The target is an ATPase F1/V1/A1 complex alpha/beta subunit N-terminal domain-containing protein: MEFPHLKKNLGCITQIIGPVLDVAFPPGKMPNIYNALVVKGRDTVGKEINVTCEVQQLLGNNHVRAVAMSATDGLTRGMEVIDTGAPLSVPVGGATLG

The starting binder is an antibody Fv: VH: QVQLVQSGAEVKKPGSSVKVSCKASGGSLSKPIISWVRQAPGQGLEWMGWIVPVIDMSNYAQKFQGRVIITADESSNTAYMELNSLKSEDTAVYYCAKDLYDKTSKRDHYIFYGLEIWGQGTMVTVSS VL: DIVLTQTPLSLPVSLGDQASISCRSSQSLLSSSGNTLLHWYLQKPGQSPKLLIYKASNRHSGVPDRFSGSGSGTDFTLKISRVEAEDLGVYFCSQTVRPLLTTFGAGTKLELK

Predicted starting complex, target first:
Amino acid sequence: MEFPHLKKNLGCITQIIGPVLDVAFPPGKMPNIYNALVVKGRDTVGKEINVTCEVQQLLGNNHVRAVAMSATDGLTRGMEVIDTGAPLSVPVGGATLG
Amino acid sequence: QVQLVQSGAEVKKPGSSVKVSCKASGGSLSKPIISWVRQAPGQGLEWMGWIVPVIDMSNYAQKFQGRVIITADESSNTAYMELNSLKSEDTAVYYCAKDLYDKTSKRDHYIFYGLEIWGQGTMVTVSS
Amino acid sequence: DIVLTQTPLSLPVSLGDQASISCRSSQSLLSSSGNTLLHWYLQKPGQSPKLLIYKASNRHSGVPDRFSGSGSGTDFTLKISRVEAEDLGVYFCSQTVRPLLTTFGAGTKLELK
Repeated sequence: MEFPHLKKNLGCITQIIGPVLDVAFPPGKMPNIYNALVVKGRDTVGKEINVTCEVQQLLGNNHVRAVAMSATDGLTRGMEVIDTGAPLSVPVGGATLG
Repeated sequence: QVQLVQSGAEVKKPGSSVKVSCKASGGSLSKPIISWVRQAPGQGLEWMGWIVPVIDMSNYAQKFQGRVIITADESSNTAYMELNSLKSEDTAVYYCAKDLYDKTSKRDHYIFYGLEIWGQGTMVTVSS
Repeated sequence: DIVLTQTPLSLPVSLGDQASISCRSSQSLLSSSGNTLLHWYLQKPGQSPKLLIYKASNRHSGVPDRFSGSGSGTDFTLKISRVEAEDLGVYFCSQTVRPLLTTFGAGTKLELK
């Protein structure tokens, strides 16, 4: 909720296959490859869900394909996705750890 | 029920490559996530990476990044793992495995929980 | 990285004993949706691993009810109420909370005294 005056770029999940998400965004607002996306939502008991993903492919037709950095087990089609506008910043431990 | 049948054992020299196949029967590869896991003699299990065959998307453990290529051919219902620049420490049994499919979800999507079905394993021996 | 530490590495038993195997994680294995993504496998001699328990406490199809899993957060236990000969082998814990960093514990060998 920081920087509420800044325009949010919002999309929604259209498909989930394991750790891979397809996400639709408005025309003209497509995220770049490697942008960090954040899935926001609530599970079936109302618990807040917050899953970070990285854009890996641009699919055309206003869709991108992203890989989740954590488990997708509570995510559903239609959940809101926020494009952070920047690449994922990973301090230590993860796919990029050398 | 899906069964995974892997190619036979191989003996390789250091610096060469190996490509192990994993053929599914009794079901399609298109939906499940296929993982590759290896086990050096007398050692534990080491995850190498996965593929989502229907979208042809792979990801690899950092240790193998740049040396491993995981692919799938939907027409032959077969996944492959290729490991390049082999070293003696790559001597291991290589397994393919299919993720657990959760059919109880009302949202009907594939959930990556555990590895339900395992191939029989392929021994790869790297020696001079 | 998420490190899974199993204890003991070797567990000698007599048939009919109760057995308890520990898995400790360096980080919480709780998913954002509230599932505990810790799984248990048994590898019998000369065989591929087989899934026993998924999501900490759910027995996979065909697994006898003498097997039970418990724990949350970072500390997990697999319990066998009455060990039978078919239960001998190596038990591995595994986590899938980080799908790009799936890891296994080092294993616990359940063997006869």

Binder residues are marked HC (heavy chain) or LC (light chain); unmarked residues are the target's. Numbering is sequential along each chain, not by an antibody scheme.

At the site, HC loops cover a hydrophobic patch around I17, P19, V20 and V67, bordered by Q57 and R65. LC loops meet M69 through A71 and the acidic D73. However plausible, all structures and binding effects here are computed, not measured.

## Mutant 1

Any binding penalty from S to G at LC position 33? None; a bonus is predicted, and this becomes the current lead. Serine's side-chain hydrogen bond to D73 gives way to a backbone one, while LC S32 gains bonds to the A71 and G74 backbones. Glycine's flexibility may help the loop settle.

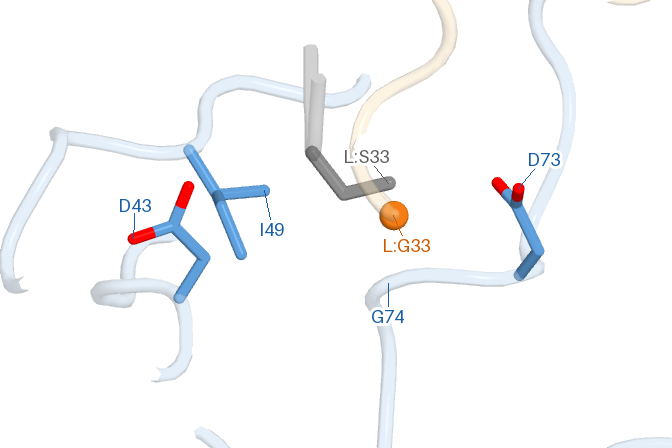
S to G at LC position 33 near D73 and G74, with old side chains gray, new ones orange and target residues blue. These views use one predicted model apiece and draw its polar contacts as dashes; a bond that most other predictions lack is treated as absent in the text.

## Mutant 2

Should we prioritize Y to H at HC position 110, N to D at LC position 35 and L to F at LC position 100? No; predicted binding falls sharply. HC H110 gains backbone bonds to I16 and G18, but LC F100 loses V67. LC D35 replaces a hydrogen bond to D73 with a neighboring negative charge, making repulsion a likely contributor.

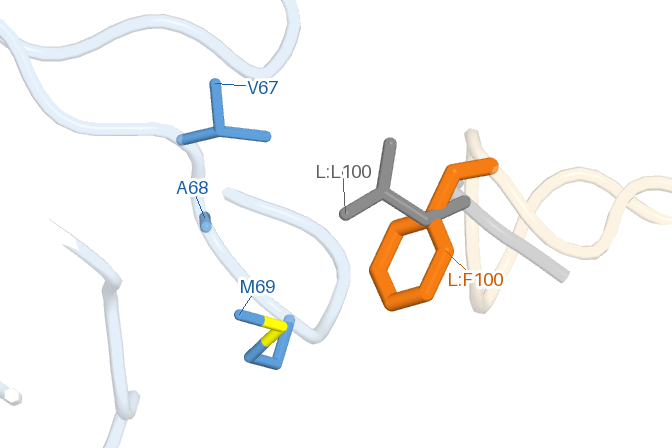
L to F at LC position 100, near V67 and M69.

## Mutant 3

Is V to T at HC position 52, with Q to V at LC position 27, a gain, a loss or neutral? A predicted loss. HC V52 rests against I17, whereas the more polar threonine only grazes it. LC position 27 makes no lasting contact either way, so suspicion falls on threonine.

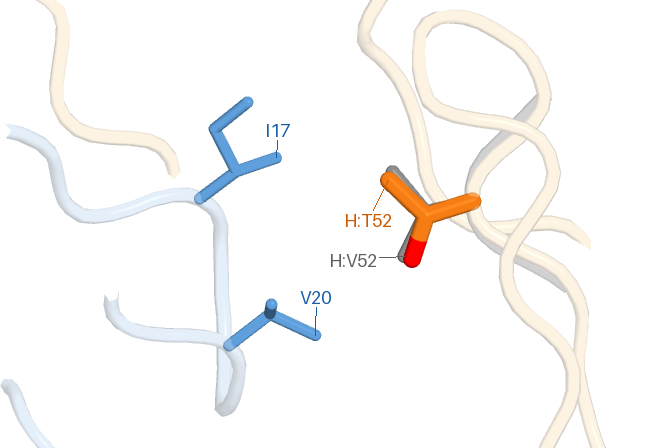
V to T at HC position 52, near I17 and V20.

## Mutant 4

Would you anticipate weaker binding from S to V at LC position 31 and R to H at LC position 98? Yes, far weaker binding is predicted. No reliable bound arrangement emerges. LC R98 only brushes M69 in the current lead, so valine's inability to replace serine's hydrogen bond to D73 seems the likelier cause.

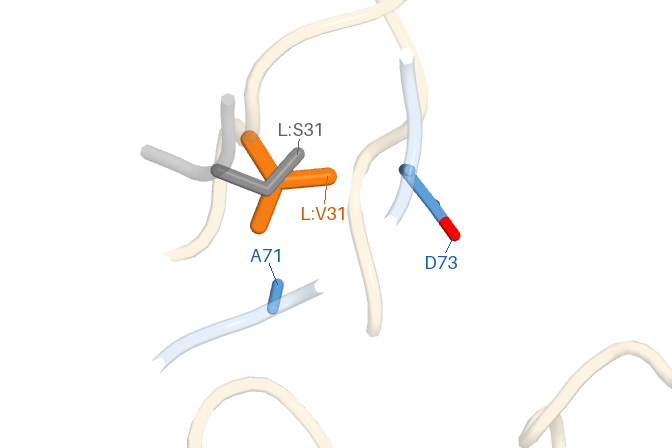
S to V at LC position 31, near A71 and D73.

## Mutant 5

Is there a penalty for V to L at HC position 52, I to N at HC position 55 and L to T at LC position 100? No; modelled binding improves, and all three are kept. The longer HC L52 reaches V20 as well as I17, and HC N55 trades I17 packing for hydrogen bonds to R65. These may outweigh the V67 contact that LC T100 gives up.

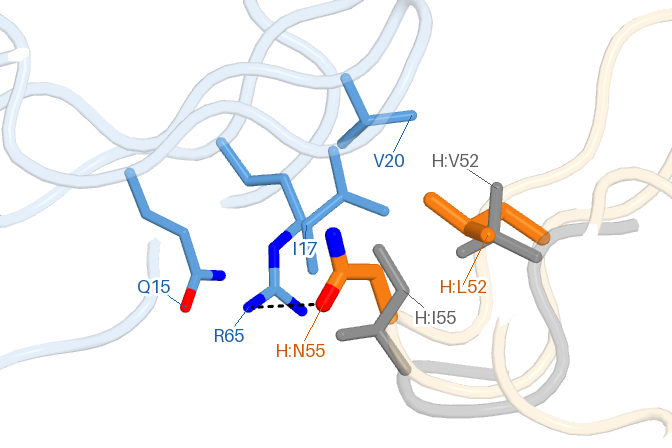
I to N at HC position 55 and V to L at HC position 52, near I17, V20 and R65.

## Mutant 6

Does P to D at LC position 99 deserve priority? No; computed binding drops steeply. Proline nestles against P19, M69 and S70, while aspartate hardly reaches M69 and the binder shifts. A charge probably suits this largely nonpolar spot poorly.

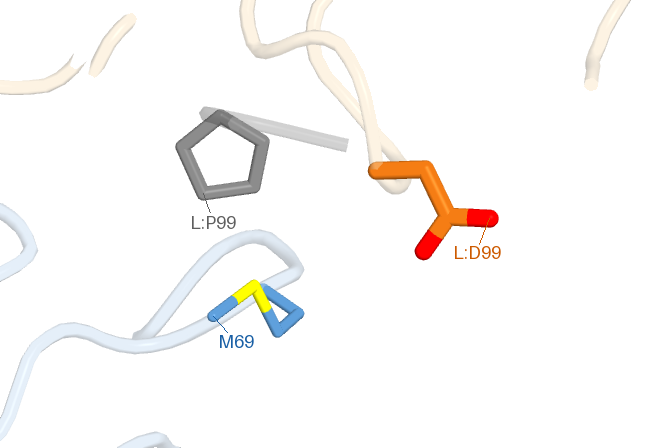
P to D at LC position 99 near M69, with the old binder laid onto the new pose.

## Mutant 7

How would you classify D to S at HC position 56, S to N at LC position 31 and T to A at LC position 100? As a large predicted loss. The original residues engage Q57, D73 and M69, respectively. The mutant cannot be placed with confidence, so the cause stays unresolved.

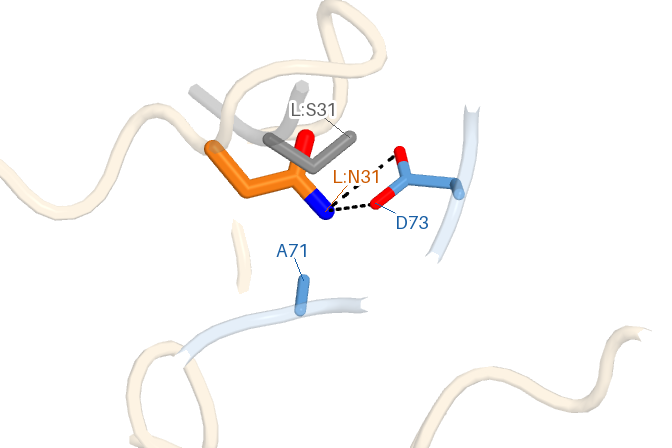
S to N at LC position 31, near A71 and D73.

## Mutant 8

Should we expect weaker binding from M to T at HC position 57, D to L at HC position 99 and L to Y at LC position 37? No, stronger binding is predicted, giving a new current lead. HC T57 packs less widely than methionine but hydrogen-bonds to Q57. Where leucine skims A71, LC Y37 lies against it and bonds to D73. HC position 99 stays off the target. Either new bond could help; neither is tested alone here.

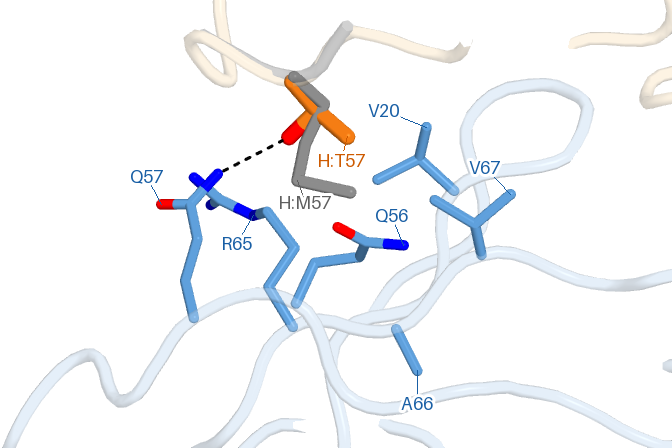
M to T at HC position 57, near V20, Q57 and R65.

## Mutant 9

Any cost to N to L at HC position 55, S to D at LC position 32 and R to F at LC position 98? Yes, a predicted penalty. HC L55 gains I17 but loses bonding to Q57 and the side-chain bond to R65. LC D32 lets go of D43 and T44. New packing of LC F98 on S70 apparently cannot compensate.

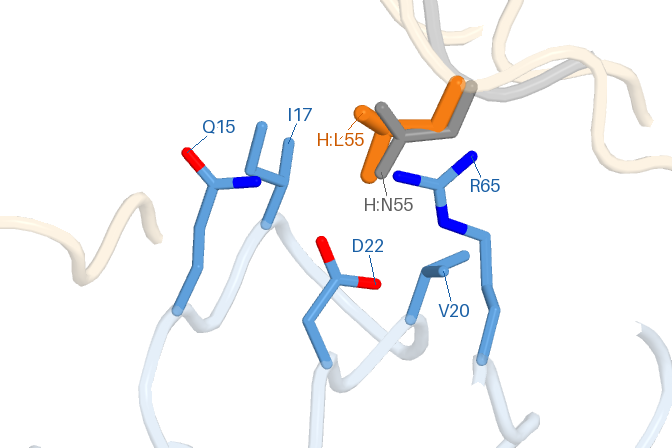
N to L at HC position 55, near I17, V20 and R65.

## Mutant 10

Would you prioritize D to Q at HC position 56, H to R at HC position 109 and G to K at LC position 33? No; predicted binding falls. HC R109 keeps I16 while switching backbone partners. HC positions 55 to 57 lose their bonds to Q57, and LC K33 touches D73 without glycine's backbone bond; either loss may matter.

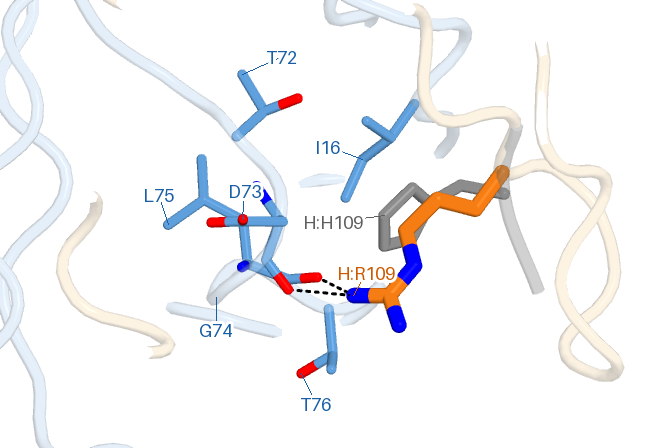
H to R at HC position 109, near I16, D73 and L75.

## Mutant 11

Gain, loss or neutral for Y to E at HC position 110 with L to A at LC position 101? A predicted gain, and both edits carry forward. HC E110 keeps tyrosine's I17 packing and backbone bonds to I16 and G18, while LC position 101 has no stable contact before or after. The contacts do not explain this improvement.

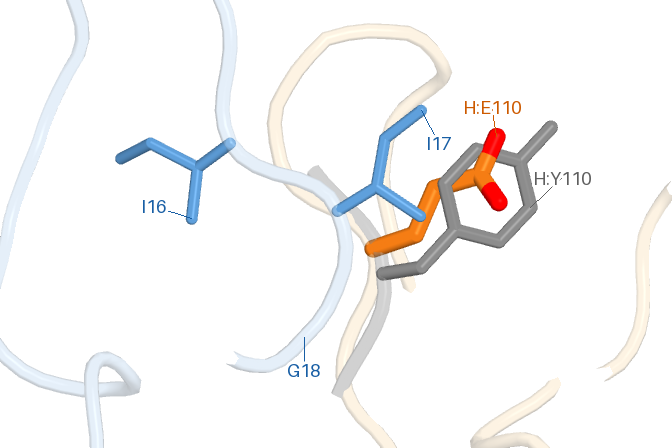
Y to E at HC position 110, near I16, I17 and G18.

## Mutant 12

Would one anticipate poorer binding from W to D at HC position 50 and E to Y at HC position 110? Yes, much poorer in the prediction, with no dependable complex. Earlier leads accommodate that tyrosine, so the likelier problem is replacing tryptophan's broad cover of P19, V20 and V67 with a small acid.

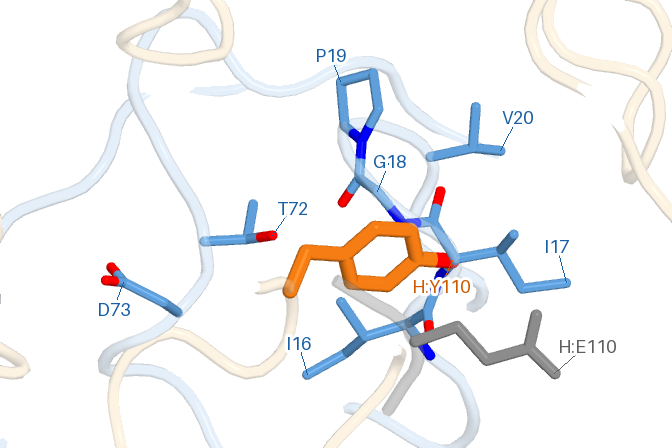
E to Y at HC position 110 near I16, I17 and G18, with the mutant laid onto the earlier design's pose.

## Mutant 13

Do N to D at HC position 55 and S to K at LC position 32 carry a penalty? Yes, a heavy predicted one. Aspartate might seem a natural partner for R65, yet HC D55 merely leans on it, losing the backbone bonds to Q57 and R65. LC K32 firms up a faint contact with I49, but may share the blame.

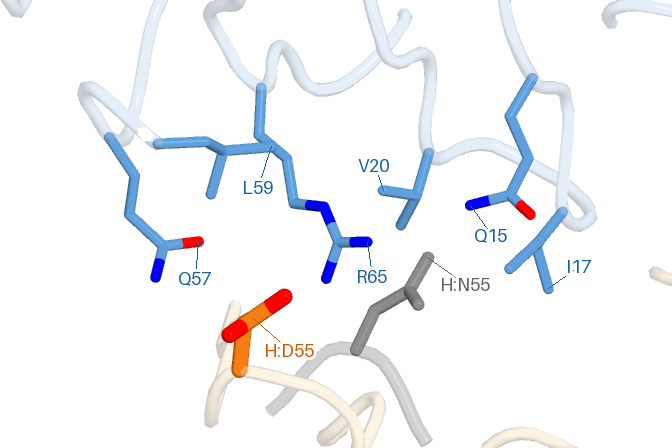
N to D at HC position 55, near Q57 and R65.

## Mutant 14

Should we favor making N to G at HC position 55, F to V at HC position 112 and S to V at LC position 31? No; modelled binding falls greatly. HC G55 loses R65, HC V112 leaves I17 and G18, and LC V31 exchanges a D73 hydrogen bond for A71 packing. Each could contribute.

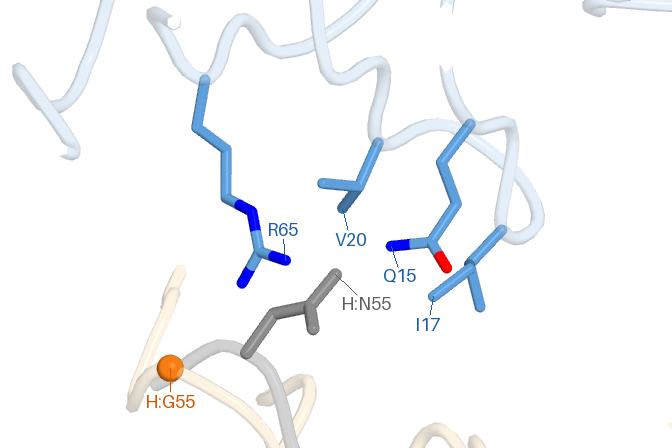
N to G at HC position 55, near V20 and R65.

## Mutant 15

Does Y to N at LC position 37 count as gain, loss or neutral? A large computed loss. Tyrosine presses on A71 and hydrogen-bonds to D73, whereas asparagine scarcely reaches either. This lone edit suggests that a polar group needs sufficient reach here.

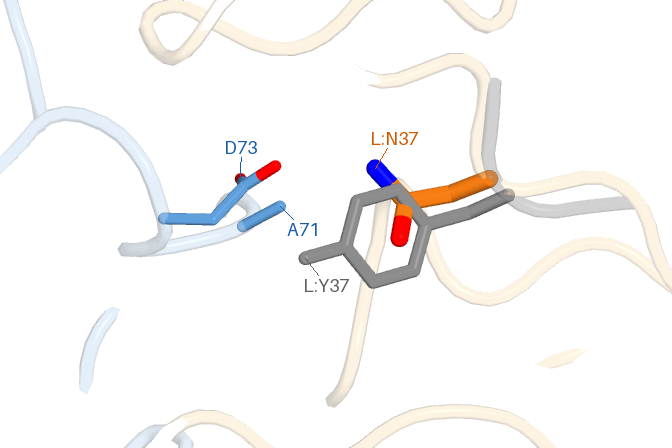
Y to N at LC position 37, near A71 and D73.

## Mutant 16

Do you expect I to V at HC position 33 to weaken binding? Yes, weaker binding is predicted. Isoleucine only brushes G18 and P19, and the shorter valine holds no contact. Even this light packing may be useful.

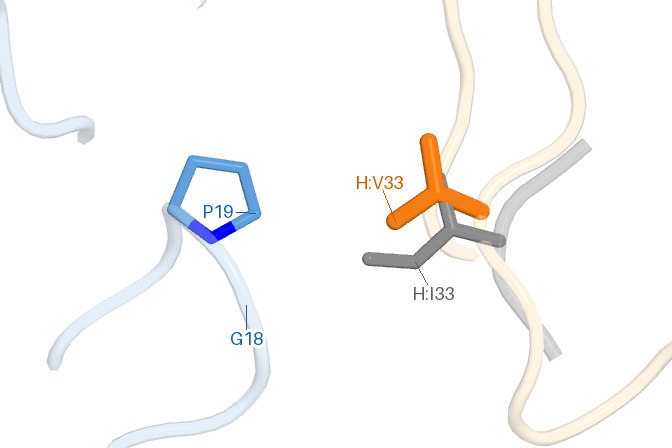
I to V at HC position 33, near G18 and P19.

## Mutant 17

Any penalty from T to S at HC position 57, N to Y at LC position 35 and P to S at LC position 99? Yes, a severe one is predicted. HC S57 loses the hydrogen bond to Q57, and LC Y35 the one to D73. LC S99 replaces proline's packing with bonds to the A68 and M69 backbones, apparently too little to offset the losses.

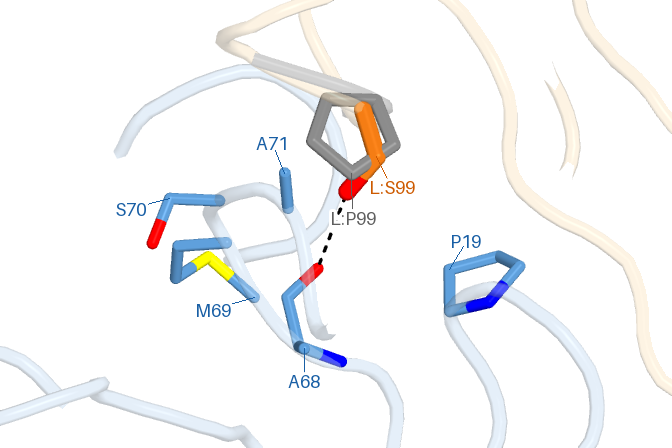
P to S at LC position 99, near P19, A68 and M69.

## Mutant 18

What label fits W to D at HC position 50, L to S at LC position 30 and G to F at LC position 33? A large predicted loss, with no trustworthy placement. Losing HC W50's packing is again a suspect, and phenylalanine may crowd the loop where LC G33 bonds to D73. LC L30 has no persistent target contact to lose.

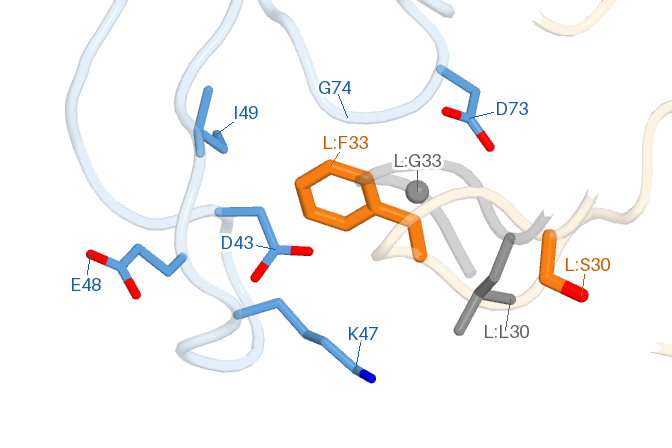
G to F at LC position 33 and L to S at LC position 30, near I49, D73 and G74.

## What the target wants

The best design is mutant 11, which also carries the edits of mutants 1, 5 and 8. It has a confidently modelled interface and is predicted to bind far better than the start: VH: QVQLVQSGAEVKKPGSSVKVSCKASGGSLSKPIISWVRQAPGQGLEWMGWILPVNDTSNYAQKFQGRVIITADESSNTAYMELNSLKSEDTAVYYCAKLLYDKTSKRDHEIFYGLEIWGQGTMVTVSS VL: DIVLTQTPLSLPVSLGDQASISCRSSQSLLSSGGNTYLHWYLQKPGQSPKLLIYKASNRHSGVPDRFSGSGSGTDFTLKISRVEAEDLGVYFCSQTVRPTATTFGAGTKLELK

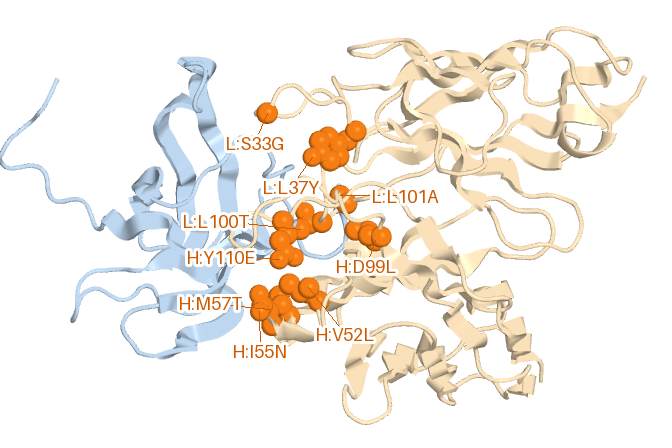
The final complex, with the target pale blue, the binder pale orange and side chains that differ from the start as orange spheres.

On the hydrophobic patch, the predictions favor substantial nonpolar side chains: HC W50, HC L52, HC F112 and LC P99, with HC I33 at the edge. Along the Q57 and R65 border, they favor neutral polar HC N55 and HC T57, supported by the backbone of HC D56. HC positions 108 and 110 pair with the target backbone around I16, and HC D108 forms a salt bridge with R77.

Around D73, they favor neutral hydrogen-bond donors: LC S31, LC N35, the long LC Y37 and the backbone of LC G33. They disfavor acids at HC positions 50 and 55 and LC positions 35 and 99, replacing LC S31, and shortening HC I33 or LC Y37. Only the preferences at HC position 33 and LC positions 33, 37 and 99 rest on isolated edits; the others are inferred from combined edits and modelled contacts.